# Reading a nanobody interface on Betabaculovirus ORF53

The nanobody in this study covered a mixed surface of the Betabaculovirus ORF53 protein, where helices and neighbouring loops present hydrophobic side chains among acidic and basic ones. Every structure and every statement about binding here came from computation, and none from experiment.

Target sequence: MKYNREQLFRLWNSVPYREFRHWAFVKDNGTWLHSDSKYSTKQTFATFEEFYNFVCGLQAKDIHVKQTIMGGREWIIDVDHSDTESEIIELKNVIAHCFFKNFFGNSCTKIMFSGNRGLHVWLNSDDFDMDTSAKKRLYYLKCVFQKLPKRLNYNLLRDKSIGKHFFNVFENEYVKRQIAKLYPNIKMSNKDALLKEFFPNVDAQVFGSKKQIRAPYSYNSKGDKYSTDHIIPYDELPHFRDGVFQQQPKN

Starting nanobody: QVQLQESGGGLVQAGGSLRLSCAASGRISGINQMGWYRQAPGKERELVATIKDTGIIRYADSVRGRFTIARDNAKNTVYLQMNSLNPEDTAVYYCNARREYLGSPLRDDYWGQGTQVTVSS

Co-folded model of the target and the binder:
């Protein structure tokens, strides 16, 4: 069993519309069970106890959510990396986290470590309508995120533009130190190199479809880790005032 | 299609040096990283060194300080200078060329046939 009761309670309570949506599970043998298929004894779960008993009986590993019974699905940014070095992956996750939080602000409701390498960024359904078609979501990705110009005029970036929000991340002293450590041959003035190396890679298949998405706190069989809240290390982000270094409170 | 022609492998005594080269040809437009990987018998293929068109260079910890990667853009050729070789460096060395796409996890990888490097004690 991959979960205790407390873990499943947290997962269940993290999912919007949890009583009114379909789910997908990976069983211990690696095969999928979709709750809206004819092979499932339950299509939705009215209570946590029903969900808990179903997950335990199935011996589920990976837990995913599907569209609601009305057909809607959240806007999810699925960030992935090809890197294998853990320090590089964490740096890229910190940069992506800061960027998406800067760009989306309060519309960004959750930023989860995926349990493998990347991030899952959940957007607020009030601001990013769940009824938006997969085709319209894909158009947004292509026109807003992937239309970042192959040639940016870095001196003329508009305030609040996607490029400006991205490059603002590199003013952070933790990010600067980690780049100097891990990328000693990059200069911070080389904006083209920073863009090409660190701009987040977003999986268009998740964004532009109605595919199932990993539930927060789910075990991830690929990474052999649980999805968790992605947290920027406060102890490594200096809080500078009047020439005196101060750390932000942990609490 | 991208073709990669490797050369420079061989037998060398411990403490010696070798220089590998890899020339890329064909549809090389958009290739933004080249590099070297190696595979010893019974082991998985591992990264040795990479160089990107932005100037970013990566080395495996086991070769840092001993190996140097460089690129000749005019010849579309990448080189690996291997100094202070030891028997643990014995492997088949593979040239890699990669096309990356901004903002997307999509990758195209091309591999050479490999060149044997043998370091005798």
């Amino acid at each position: 069993m991959k979960y205790n009761r407390e873990q499943l309670f947290r997962l269940w309570n993290s999912v919007p519309y949890r009583e009114f949506r379909h789910w997908a599970f990976v069983k211990d043998n690696g095969t999928w069970l979709h709750s809206d298929s004819k092979y499932s004894t339950k299509q939705t779960f009215a209570t946590f106890e029903e969900f808990y008993n179903f997950v335990c009986g199935l011996q589920a590993k990976d837990i995913h959510v599907k569209q609601t019974i009305m057909g809607g699905r959240e806007w999810i940014i699925d960030v992935d990396h090809s890197d294998t070095e853990s320090e590089i992956i964490e740096l890229k996750n910190v940069i992506a986290h800061c960027f998406f939080k800067n760009f989306f602000g309060n519309s960004c409701t959750k930023i989860m470590f995926s349990g493998n390498r990347g991030l899952h960024v959940w957007l607020n359904s009030d601001d990013f309508d769940m009824d938006t078609s997969a085709k319209k979501r894909l158009y947004y990705l292509k026109c807003v995120f992937q239309k970042l110009p192959k040639r940016l005029n870095y001196n003329l970036l508009r305030d609040k533009s996607i490029g400006k929000h991205f490059f603002n991340v590199f003013e952070n002293e933790y990010v600067k130190r980690q780049i100097a450590k891990l990328y000693p041959n990059i200069k911070m003035s080389n904006k083209d190199a920073l863009l090409k190396e660190f701009f987040p890679n977003v999986d268009a298949q998740v964004f532009g479809s109605k595919k199932q998405i990993r539930a927060p706190y789910s075990y991830n069989s690929k990474g052999d880790k649980y999805s968790t809240d992605h947290i920027i290390p406060y102890d490594e982000l200096p809080h500078f005032r009047d020439g005196v270094f101060q750390q932000q409170p942990k609490n | 299609q991208v073709q990669l022609q490797e050369s420079g492998g061989g037998l060398v005594q411990a403490g010696g040096s070798l220089r590998l080269s890899c020339a890329a040809s064909g549809r090389i437009s958009g290739i933004n990283q080249m590099g070297w990987y190696r595979q010893a018998p019974g082991k998985e293929r591992e990264l040795v060194a990479t160089i990107k068109d932005t100037g970013i260079i990566r080395y495996a910890d086991s070769v840092r300080g001993r190996f140097t990667i460089a690129r000749d853009n005019a010849k579309n050729t990448v080189y690996l200078q291997m100094n202070s070789l030891n028997p643990e460096d014995t492997a088949v060395y593979y040239c890699n060329a990669r096309r990356e796409y901004l903002g997307s996890p999509l990758r195209d990888d091309y591999w050479g046939q490999g060149t044997q490097v043998t370091v005798s004690s």

Residues are numbered sequentially along each chain, without an antibody numbering scheme. At the start, the binder's CDR2 loop paired Lys52 with target Glu197, rested Thr54 against Ala193 and Lys196, and placed Ile56 against Tyr183, Ile186 and Glu197. Its CDR3 loop reached target Leu195 through Leu102, and the backbone of Gly103 hydrogen-bonded to that of target Val202.

A script chose the swaps, all in the binder. Each design was built on and compared with the reference, the best sequence up to that point.

## 1. Leu102Phe + Ser104Leu

This pair of CDR3 swaps was predicted to bind better and became the reference. Leu102 had touched only target Leu195, whereas Phe102 also reached Gln146, Leu148, Pro149, Lys196 and Phe199. Leu104 kept the serine's backbone hydrogen bond to target Asn201 and added contact with Gln146. In CDR2, Arg58 gained a salt bridge to target Glu85.

A broad aromatic ring suits such a largely hydrophobic patch. Burying more nonpolar surface probably helped, although the two swaps could not be credited separately.

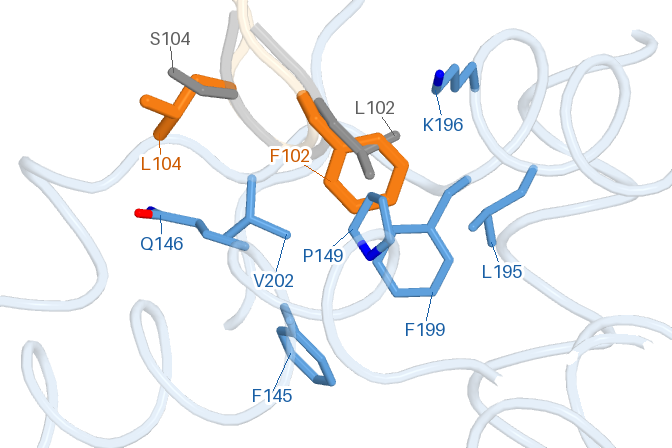
Leu102Phe + Ser104Leu near target Phe145, Gln146, Pro149, Leu195 and Phe199, with old side chains gray, new ones orange and target residues blue. In every panel, a dashed line is a polar contact in that particular model; the text follows the consensus of the predictions, so the two can differ.

## 2. Gly55Asp + Pro105Ser + Leu106Ile

Predicted affinity rose, and all three swaps were carried forward. Pro105 had lain against target Asp80, Asn201 and Asp203. Ser105 kept the Asn201 contact and formed a backbone-to-backbone hydrogen bond with Val202. Unlike proline, serine has a backbone NH to donate, which may have improved the pairing. Binder Phe102 also reached target Phe145.

There were costs: Asp55 lost the glycine's backbone hydrogen bond to target Asn185, and binder Ile57 and Leu104 lost backbone bonds too. Position 106 had no lasting contact with either side chain.

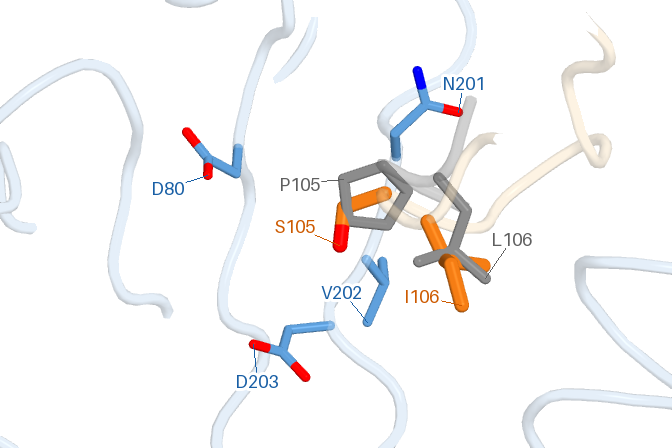
Pro105Ser + Leu106Ile beside target Asp80, Asn201, Val202 and Asp203.

## 3. Arg58Met + Gly103Arg + Arg107Trp

The modelled interface deteriorated sharply, and the design was set aside. No reliable placement emerged, so only the old contacts offered clues. Arg58 had formed salt bridges with target Asp83, Glu85 and Glu197, which neutral methionine cannot supply. Gly103 had sat backbone to backbone with target Val202, perhaps with little room for arginine. Tryptophan also added bulk where Arg107 had met target Ser82.

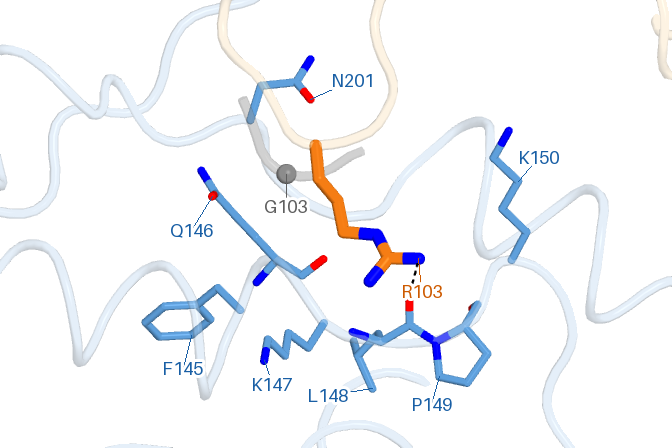
Gly103Arg with target Phe145, Gln146, Pro149 and Asn201.

## 4. Ile57Leu + Arg98Tyr

Predicted binding was reduced, so the reference stood. In CDR2, leucine grazed target Asn185 just as isoleucine had. In CDR3, Tyr98 lost the arginine's faint contact with target Ser82. These small differences did not clearly explain the result.

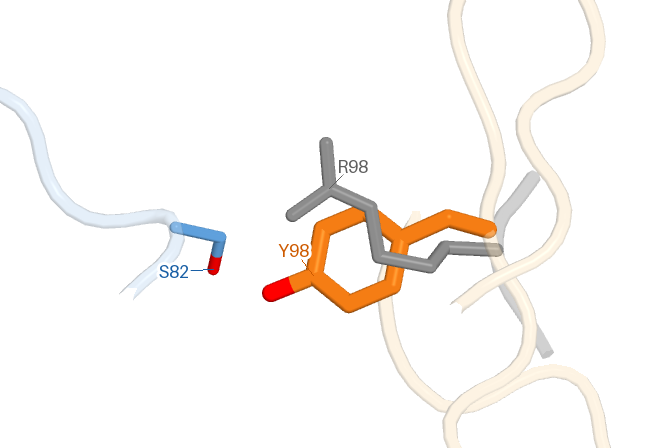
Arg98Tyr and target Ser82.

## 5. Glu100Gln + Leu104Asn + Ser105Met

This design came out far behind in the prediction, with no dependable bound arrangement. In the reference, Leu104 lay against target Leu141 and Gln146, a contact that polar asparagine would probably serve less well. Methionine may have crowded the place where Ser105 met target Asn201 and Val202. Glu100 had only brushed target Ser82.

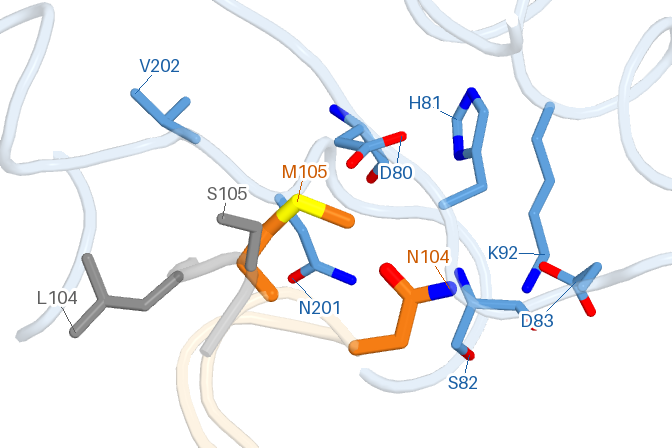
Leu104Asn + Ser105Met overlaid on the reference pose, near target Asp80, Ser82, Asn201 and Val202.

## 6. Lys52Thr + Leu104Phe

Predicted affinity fell steeply, and the binder's position became uncertain. Threonine, short and uncharged, could not replace the salt bridge from Lys52 to target Glu197. Phenylalanine kept position 104 hydrophobic, but its ring may have fitted poorly beside target Leu141 and Gln146. Either swap could have been responsible.

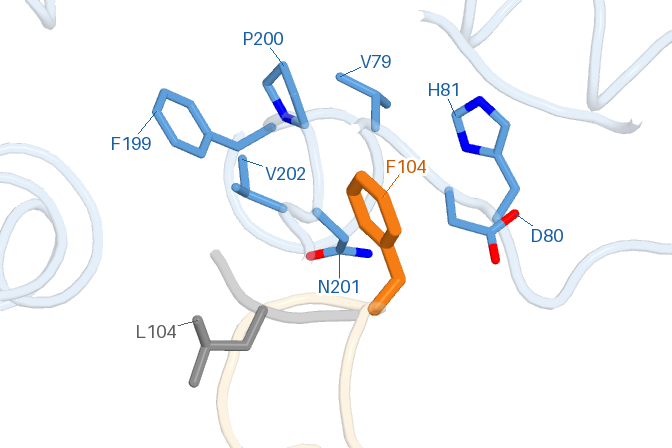
Leu104Phe overlaid on the reference pose, with target Asp80, Phe199, Asn201 and Val202.

## 7. Asp55Ala + Ile56Lys

These CDR2 swaps were predicted to bind much worse, and no convincing complex was found. Asp55 had made no persistent contact, while Ile56 had nestled against target Tyr183, Ile186 and Glu197. Placing a charge against that partly hydrophobic surface was the likelier problem, despite the nearby glutamate.

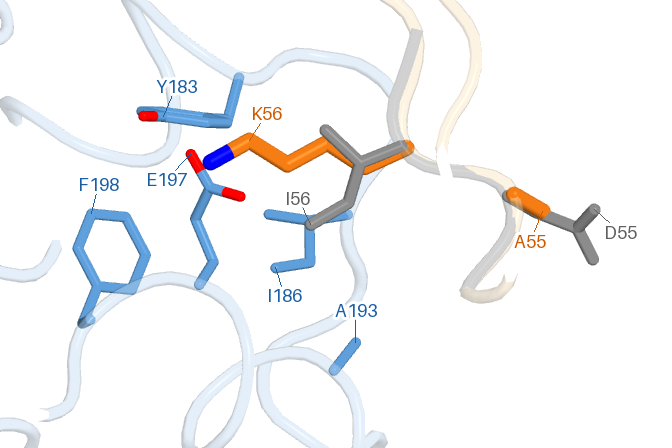
Asp55Ala + Ile56Lys overlaid on the reference pose, near target Tyr183, Ile186, Ala193 and Glu197.

## 8. Gly103Glu + Leu104Ile

Predicted binding was greatly reduced, leaving no trustworthy geometry to inspect. Glutamate added bulk and charge where Gly103 had bonded to the backbone of target Val202. Isoleucine is as large as leucine but branches closer to the backbone, so it might have strained the loop or missed target Leu141.

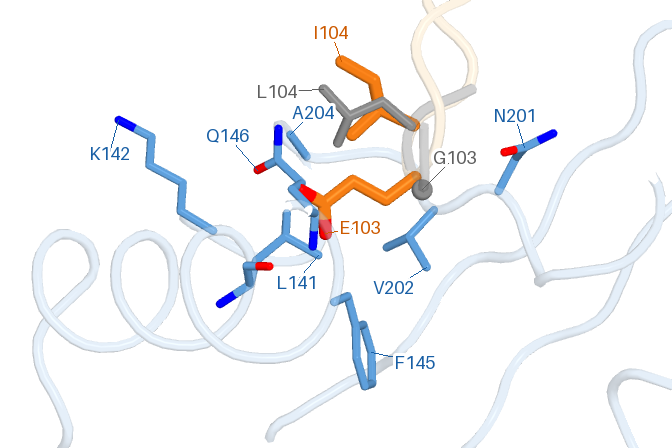
Gly103Glu + Leu104Ile overlaid on the reference pose, with target Leu141, Phe145, Gln146 and Val202.

## 9. Thr54Leu + Ile56Met + Arg107Gln

The design came out behind in the prediction and was not kept. Met56 preserved the isoleucine's contacts with target Tyr183, Ile186 and Glu197. Leu54 still touched target Ala193 but lost Lys196, and Gln107 only skimmed target Ser82, which arginine had contacted more fully. Binder Arg58 gained contact with target Tyr183. The thinner peripheral contacts, or methionine's greater flexibility, may have outweighed that gain.

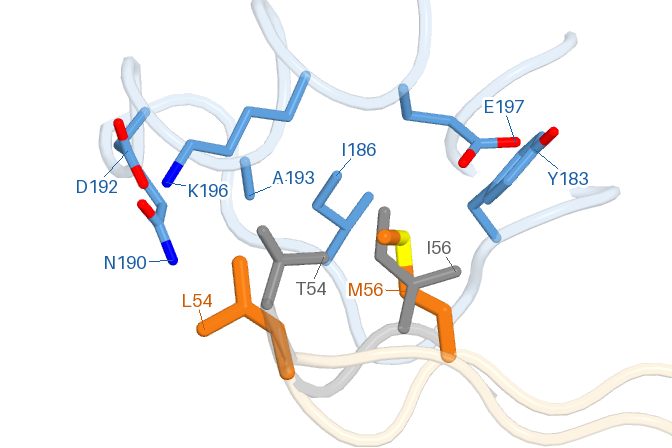
Thr54Leu + Ile56Met beside target Tyr183, Ile186, Ala193, Lys196 and Glu197.

## 10. Ile28Thr + Phe102Tyr + Leu104Thr

The modelled interface deteriorated greatly. Phe102 had contacted target Phe145, Gln146, Pro149, Leu195, Lys196 and Phe199, but Tyr102 retained only Lys196. Thr104 gave up target Leu141 and Gln146 while making a backbone hydrogen bond to Asn201, and binder Ser105 lost its packing against Asn201. Position 28, in CDR1, had no stable contact before or after.

Burying a hydroxyl group is costly unless it finds a partner. The more polar CDR3 side chains plausibly drew the loop away from the hydrophobic patch.

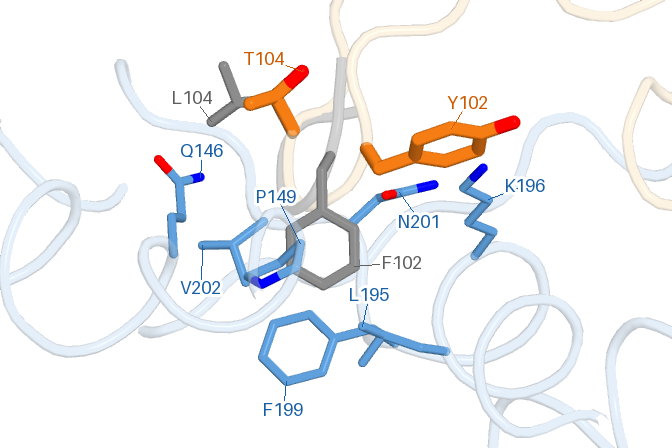
Phe102Tyr + Leu104Thr with target Gln146, Pro149, Leu195, Lys196 and Asn201.

## 11. Gly103Asp + Ser105Ile

This pair was predicted to bind far worse, and its docking could not be resolved. Gly103 and Ser105 had both hydrogen-bonded to the backbone of target Val202. Larger side chains may have obstructed that close approach, and aspartate also brought negative charge toward a target loop containing Asp203.

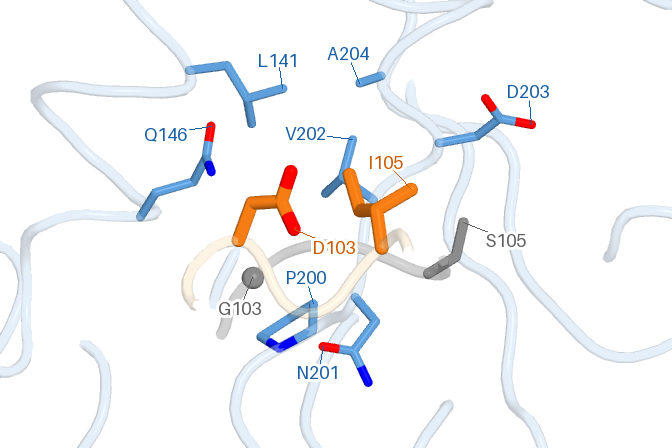
Gly103Asp + Ser105Ile overlaid on the reference pose, near target Asn201, Val202 and Asp203.

## 12. Phe102Ile + Gly103Gln + Ser105Asp

Predicted affinity dropped heavily, with no credible binding mode. Isoleucine removed the ring that had spanned target Phe145, Pro149, Leu195 and Phe199, while the other swaps altered both residues paired with target Val202. Glutamine is neutral, so if position 103 contributed here and earlier, size or backbone freedom offered a better common explanation than charge.

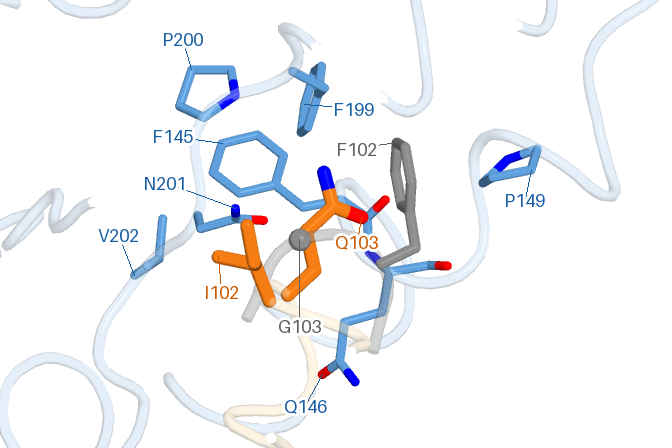
Phe102Ile + Gly103Gln overlaid on the reference pose, with target Phe145, Pro149, Phe199 and Val202.

## 13. Thr54Lys + Arg107His

Predicted binding was improved, and this design became the reference. Lys54 gave up the threonine's contacts with target Ala193 and Lys196 without forming lasting new ones, while His107 kept the contact with target Ser82.

The gains appeared at neighbouring binder residues. Asp53 formed a salt bridge with target Lys196, though it also approached the like-charged Asp192, and Asp55 hydrogen-bonded to target Asn190. A small rearrangement of CDR2 may therefore have mattered more than any contact made by the new side chains.

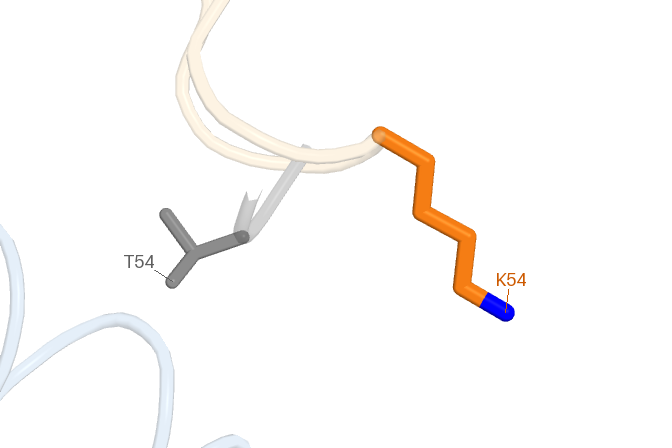
Thr54Lys, with the old binder overlaid on the new pose and no target residue near enough to be drawn.

## 14. Asp53Pro + Arg98Lys + Ser105Tyr

The design fell far behind in the prediction and could not be placed with confidence. Proline removed the charge that had paired Asp53 with target Lys196. Lysine may not have reproduced the hydrogen bond from Arg98 to target Ser82. Tyrosine put a large ring where Ser105 had fitted against target Asn201 and bonded to the Val202 backbone.

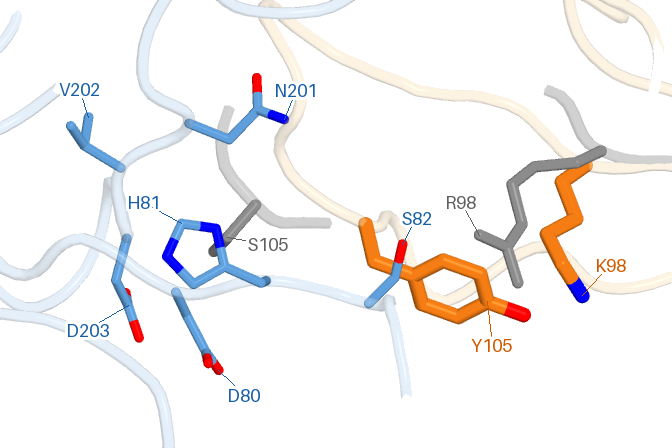
Arg98Lys + Ser105Tyr overlaid on the reference pose, near target Asp80, Ser82, Asn201 and Val202.

## What the target wanted

Design 13 was the best overall, predicted to bind far better than the start and with a confidently modelled interface. It carried Thr54Lys + Gly55Asp + Leu102Phe + Ser104Leu + Pro105Ser + Leu106Ile + Arg107His.

Final nanobody: QVQLQESGGGLVQAGGSLRLSCAASGRISGINQMGWYRQAPGKERELVATIKDKDIIRYADSVRGRFTIARDNAKNTVYLQMNSLNPEDTAVYYCNARREYFGLSIHDDYWGQGTQVTVSS

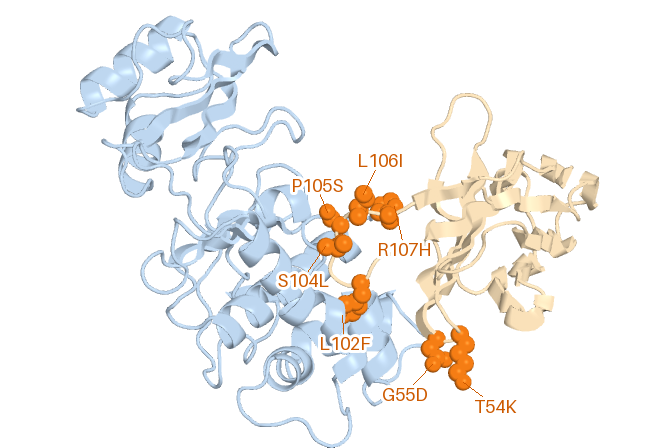
The final complex, with the target pale blue, the binder pale orange and the side chains that differ from the start as orange spheres.

Every design combined swaps, so preferences at single positions remained inferences. In CDR3, the predictions favored phenylalanine at 102 against target Phe145, Pro149, Leu195 and Phe199, and leucine at 104 against Leu141 and Gln146. Glycine at 103 and serine at 105 let the backbone pair with target Val202. Arg98 and His107 met target Ser82 at the edge.

In CDR2, they favored hydrophobic Ile56 against target Tyr183 and Ile186, surrounded by complementary polar groups: binder Lys52 for Glu197, Asp53 for Lys196, Asp55 for Asn190, and Arg58 for Asp83 and Glu85.

The predictions argued against any side chain at 103, bulk or charge at 105, polar or differently shaped replacements at 102 and 104, a charge at 56, and removal of the CDR2 salt bridges.